Biochemist: What is the starting design, and how does it sit on its target?

The target, a bacterial YdhG-like domain-containing protein: MKYDITTVEDYLAALPASRRESMNRLRSIFLANLPEGLVETFRYGMISYEIPHEIYPAGYNVNPKIGVPFLSLASQKNFIGVYYVGLMVKPDVLKWFEDSYAKVVPTKIDRGKSCIRLKKQADIPYDLIKELCGKLSIEDYLVIYEKWKITKKNNK

The binder, a 119-residue nanobody: QVQLQESGGGLVQAGGSLRLSCAASGIIFSNDFLAWYRQTPGKQRERIAIITSGGLAFYVDSVKGRFTISRDDAKNTMYLQMNSLIPEDTAVYYCNLIRTRNGKATQFWGRGTQVTVSS

Predicted structure:
């Protein structure tokens, strides 16, 4: 990027035309379907949905000045990335998503540990991603997150 | 108009207990997060407890084990049970409602209720 982008709106407006429709549609799905309590911000070059300090004052363990990341959305060079903690912390959600993806997308899922890589925009399973938004509550994640923090502290 | 009204404050001896209530009007508790703050003169307002829409509670260390936040959505009321009170708990206590919409959080505040803990 040639200039500083600090808002989601400016980020979306600066995207190539080929990415703009898909990114706006995914953003609309997340705003409407992610659990209540999340705030949208632009952080580290991504649209970020975070548990804010108003809800969780300790903040993110890695950088307490920011909220706890829950889902991020980014237009990367070769794919649209959806980075979702539920894929990492909920094996049943991961398995369900992979099985469901195989039923509606003709190509193999491309994913990392917490990441779905959406390479072909025509293949984006919007309805499945909408359903994914309901698979982890803020409450469930905070319980897991607190346990993880305790385990990490005890292993230091 | 949204109004939050605290009650149950007052004077209590150290070691004693109080139960604060926060009743809402102009808004109905739903998928909201509810919190208690307190403030002593000359200091910044401190969040001491929060309860999620699903009933999960978090506390700061200074009140953990002594205070219990709860909610009764049918009565549109939140509570703070305060046990084993110490003089350092003396403060104005505020209730707080946090509602998100379109990725933005909006806060509503009560007017506060005084709690005074004498030695």

Structural biologist: The models cannot place it reliably on the target. All structures and outcomes here come from computation, not from measured affinities. Numbering is sequential along each chain.

Biochemist: What does Gly103Tyr do in the binder's CDR3?

Structural biologist: It is predicted to be deleterious. A flexible glycine gives way to an aromatic ring, but neither version settles into a dependable pose, so contacts cannot explain the result.

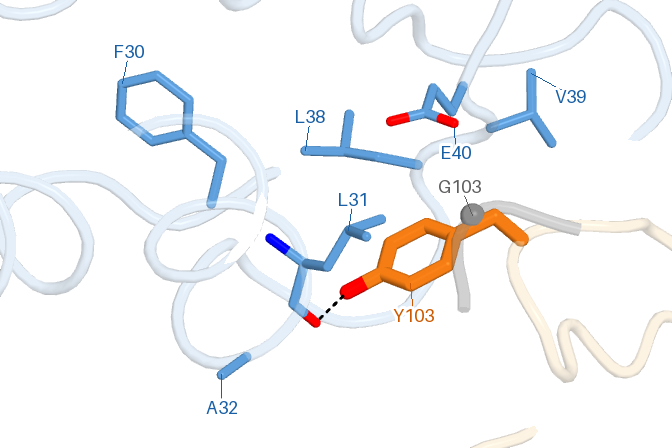
Gly103Tyr near target Leu38, Val39 and Glu40, with the old side chain gray, the new one orange and target residues blue. In every panel, a dashed line is a polar contact in that particular model; only those that persist from model to model count as bonds in the text.

Biochemist: And Phe33Asn in CDR1?

Structural biologist: The calculation disfavors it. A polar amide replaces the hydrophobic ring, and the placement stays uncertain.

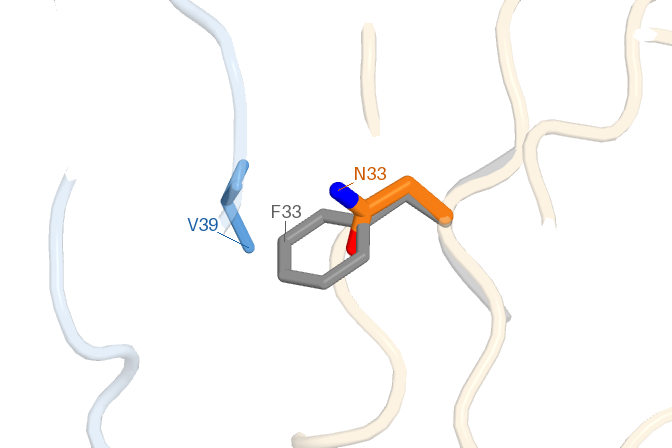
Phe33Asn near target Val39, with the old binder laid onto the new pose.

Biochemist: What about Gly54Ser in CDR2?

Structural biologist: That is predicted to weaken binding. Serine adds a hydroxyl and restricts the backbone, but there is no trustworthy interface to interpret.

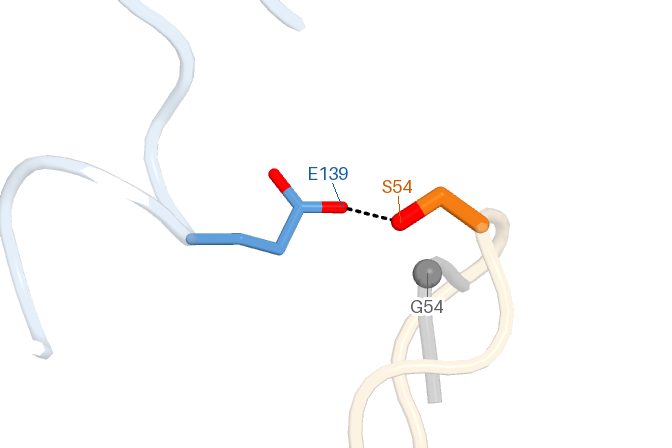
Gly54Ser near target Glu139.

Biochemist: How does Ser53Asn in CDR2 fare together with Gly103Ile in CDR3?

Structural biologist: The pair is predicted to diminish binding. Both enlarge a small residue, the pose remains unresolved, and their effects cannot be separated.

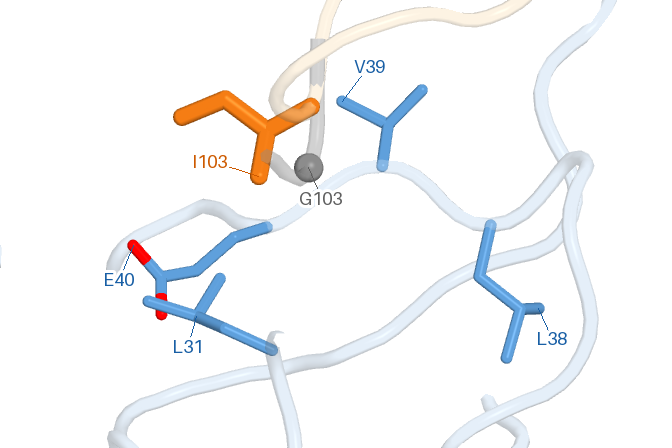
Gly103Ile near target Leu31, Leu38, Val39 and Glu40.

Biochemist: Suppose the CDR1 ring grows, with Phe33Trp?

Structural biologist: This step is disfavored by the calculation, again without a reliable pose to show why. The starting design remains the parent sequence.

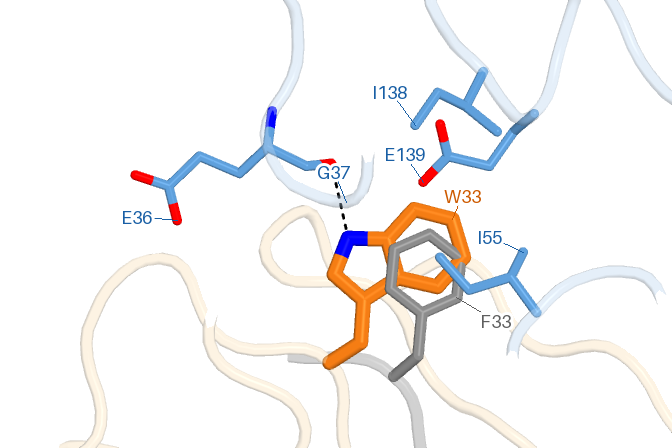
Phe33Trp near target Glu36, Gly37, Ile55, Ile138 and Glu139.

Biochemist: What happens with Ala105Leu in CDR3?

Structural biologist: It is predicted to strengthen binding greatly. The nanobody now has a defined placement, with leucine against target Val39, Pro52 and Glu54. The longer side chain probably anchors the loop on nonpolar surface that alanine is too short to cover. This becomes the parent sequence.

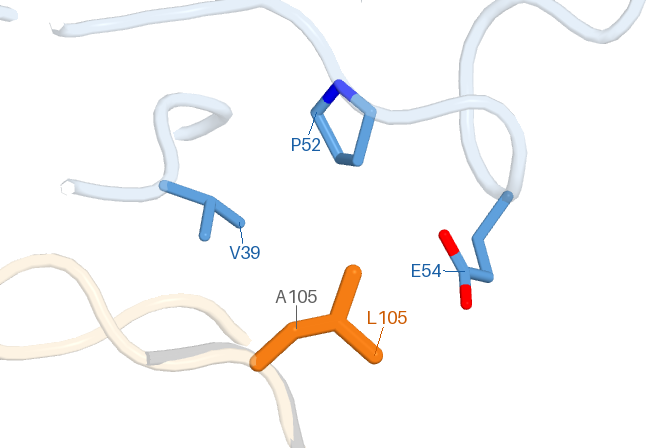
Ala105Leu with target Val39, Pro52 and Glu54.

Biochemist: And Arg101Leu, in the same loop?

Structural biologist: Binding is predicted to weaken. Arginine grazes target Glu36, whereas leucine makes no consistent contact. Losing a positive charge near that acid may outweigh a hydrogen bond gained between the binder's framework Arg47 and the target's Glu54 backbone.

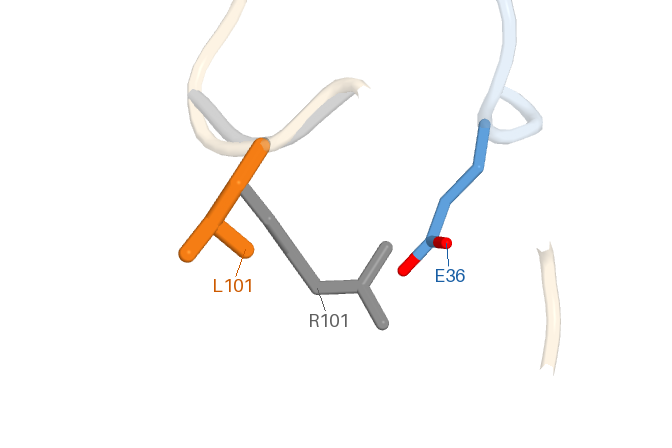
Arg101Leu with target Glu36.

Biochemist: What does Leu56Ile do in CDR2?

Structural biologist: It is predicted to be neutral. Both isomers rest against Glu139 in a target helix, so the branching seems to matter little. The parent sequence keeps leucine.

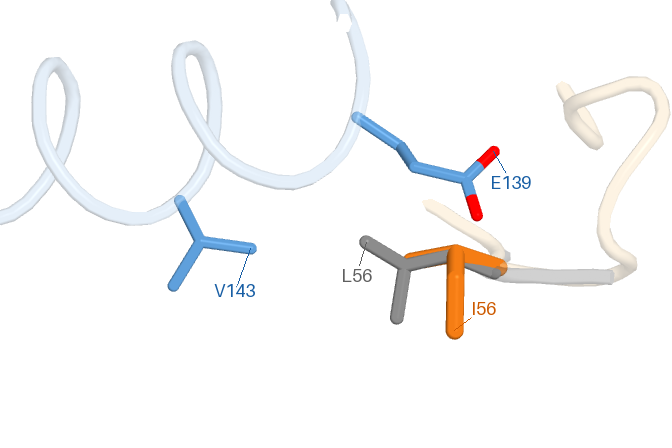
Leu56Ile with target Glu139 and Val143.

Biochemist: How about Ile98Asn in CDR3?

Structural biologist: That substitution is predicted to be deleterious. Isoleucine lies against target Glu54 and Ile55, while asparagine only brushes Glu54. The binder's Leu105 also loses target Val39 and Pro52, suggesting that Ile98 helps hold the loop in position.

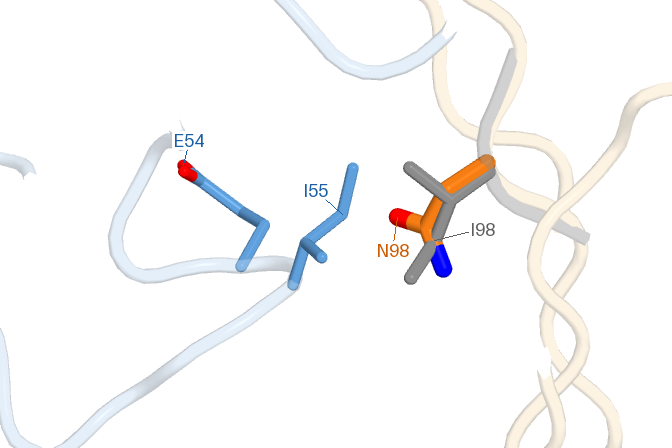
Ile98Asn with target Glu54 and Ile55.

Biochemist: And Gln107Phe, further along CDR3?

Structural biologist: The calculation strongly disfavors it. The ring presses against target Glu54, which glutamine only skims, but the binder's Arg47 loses its hydrogen bond to the target's Ile55 backbone, and binder Ile98 loses contact with that residue. The added bulk may push its neighbors out of place.

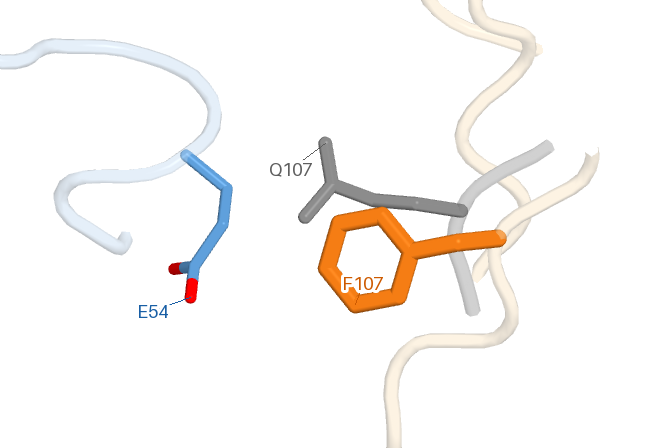
Gln107Phe with target Glu54.

Biochemist: What comes of combining Gly54Arg in CDR2 with Thr100Ile in CDR3?

Structural biologist: Together they are predicted to boost binding, and both enter the parent sequence. Glycine's backbone hydrogen-bonds to target Glu139; arginine lies along that acid and hydrogen-bonds to target Ser137. Threonine hydrogen-bonds to target Glu36 and the Gly37 backbone; isoleucine trades those bonds for packing across Gly37, Leu38, Val39 and Pro52. Elsewhere, binder Arg47 gains a bond to the target's Glu54 backbone, while binder Ile98 leaves target Ile55. Charge complementarity and nonpolar burial are both plausible gains, but neither substitution can be credited alone.

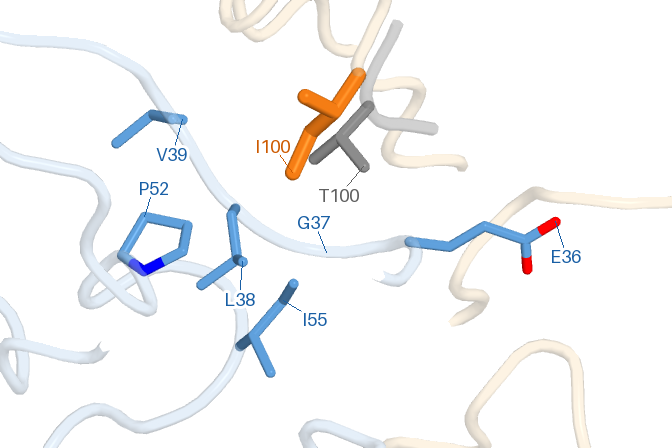
Thr100Ile with target Glu36, Gly37, Leu38, Val39 and Pro52.

Biochemist: Back in CDR1, what about Phe33Ala?

Structural biologist: It is predicted to be beneficial and is carried forward. Phenylalanine touches target Glu36, Gly37, Ile55 and Ile138; alanine keeps only Ile55. However, binder Arg47 gains a hydrogen bond to the target's His53 backbone, and the binder's Arg54 and Leu56 now pack against target Ser137 and Val143, respectively. Removing the ring may let the surfaces fit more closely. Asparagine and tryptophan, both disfavored in the starting design, are also larger than alanine.

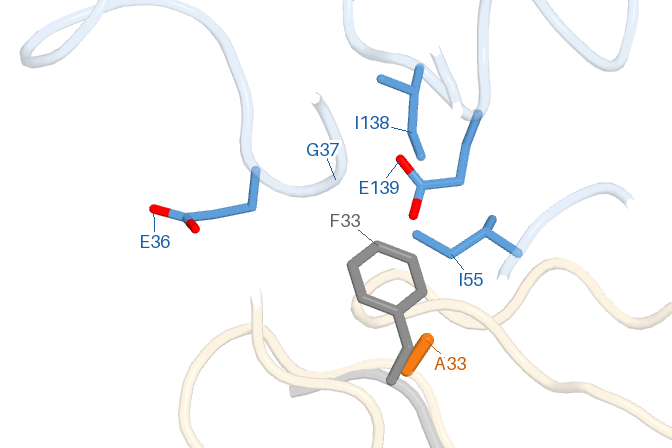
Phe33Ala with target Glu36, Gly37, Ile55, Ile138 and Glu139.

Biochemist: What does Phe58Leu do in CDR2?

Structural biologist: The step is predicted to be neutral, so phenylalanine stays. Its ring rests on target Tyr56, Leu142 and Glu146, while leucine makes only glancing contact with Ile55 and Tyr56. Binder Arg47 also loses its bond to the target's Glu54 backbone, and binder Leu56 leaves target Val143. The contacts do not explain why this costs so little.

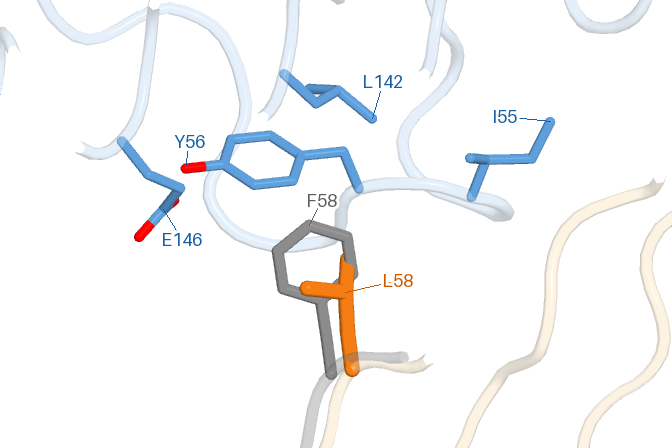
Phe58Leu with target Ile55, Tyr56, Leu142 and Glu146.

Biochemist: And Ile98Leu in CDR3?

Structural biologist: It is predicted to diminish binding. Both residues sit against target Glu54, but binder Arg47 loses its bond to the target's His53 backbone. With asparagine also disfavored, this position seems to need isoleucine's shape as well as its hydrophobicity.

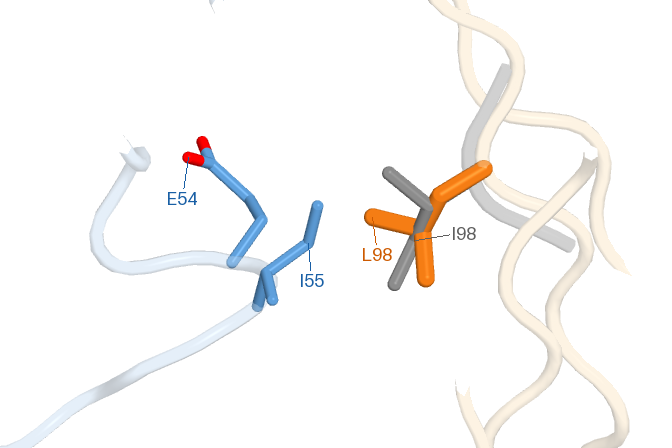
Ile98Leu with target Glu54 and Ile55.

Biochemist: How does Arg54Lys in CDR2 fare with Leu105Gln in CDR3?

Structural biologist: The combination is disfavored by the calculation. Like arginine, lysine packs on target Glu139 and bonds to it through its backbone, but it misses Ser137. Glutamine hydrogen-bonds to target Glu54 yet gives up leucine's contacts with Val39 and Pro52, and binder Ile100 loses target Leu38. Thinner nonpolar packing is a plausible cause, though either substitution could contribute.

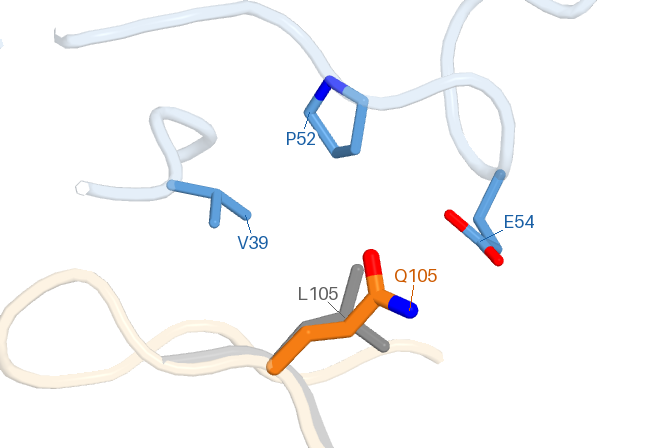
Leu105Gln with target Val39, Pro52 and Glu54.

Biochemist: What about Ser53Gly in CDR2?

Structural biologist: Predicted binding is essentially unchanged, and serine stays. It lightly touches target Glu36 and Glu139, and glycine only Glu139, so the hydroxyl appears to add little.

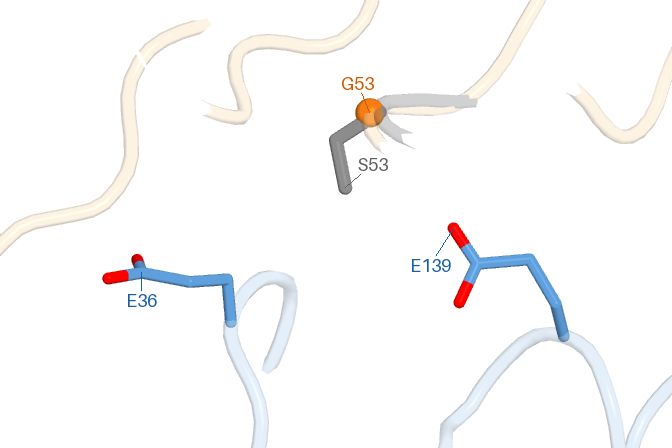
Ser53Gly with target Glu36 and Glu139.

Biochemist: Which design is best overall?

Structural biologist: The one carrying Phe33Ala, Gly54Arg, Thr100Ile and Ala105Leu. It has a confidently modelled interface and is predicted to bind far better than the start.

Its sequence: QVQLQESGGGLVQAGGSLRLSCAASGIIFSNDALAWYRQTPGKQRERIAIITSRGLAFYVDSVKGRFTISRDDAKNTMYLQMNSLIPEDTAVYYCNLIRIRNGKLTQFWGRGTQVTVSS

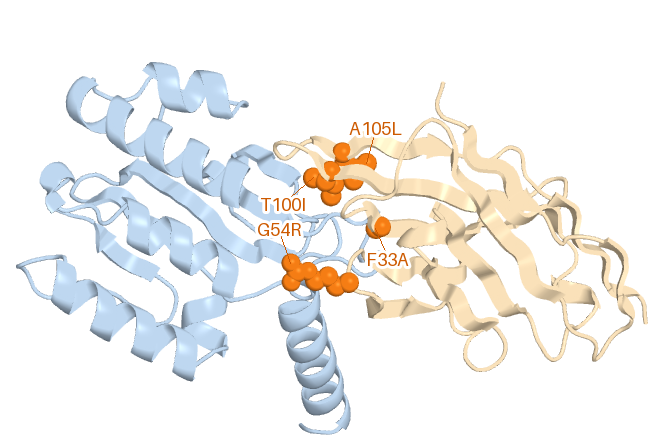
The final complex, with the target pale blue, the binder pale orange and side chains that differ from the start as orange spheres.

Biochemist: So what does this target want from a binder?

Structural biologist: The predictions favor aliphatic CDR3 side chains: Leu105 and Ile100 over the target's Val39 and Pro52, and Ile98 against its Glu54. Leu105 has the clearest individual support. Binder Gly103 adds a backbone-to-backbone hydrogen bond with target Glu40, and framework Arg47 bonds to the backbone of target His53 and Glu54.

Around target Glu139, the preferred design has a hydrogen-bonding Thr52, a long, positive Arg54 and a hydrophobic Leu56 in CDR2, though arginine's own contribution is not isolated. Binder positions 53, 56 and 58 tolerate the modest changes tried.

The predictions also favor a small alanine at binder position 33, beside target Ile55. They argue against replacing the binder's Ile98, swapping its Arg101 for leucine, or putting an aromatic ring at its position 103 or, especially, 107.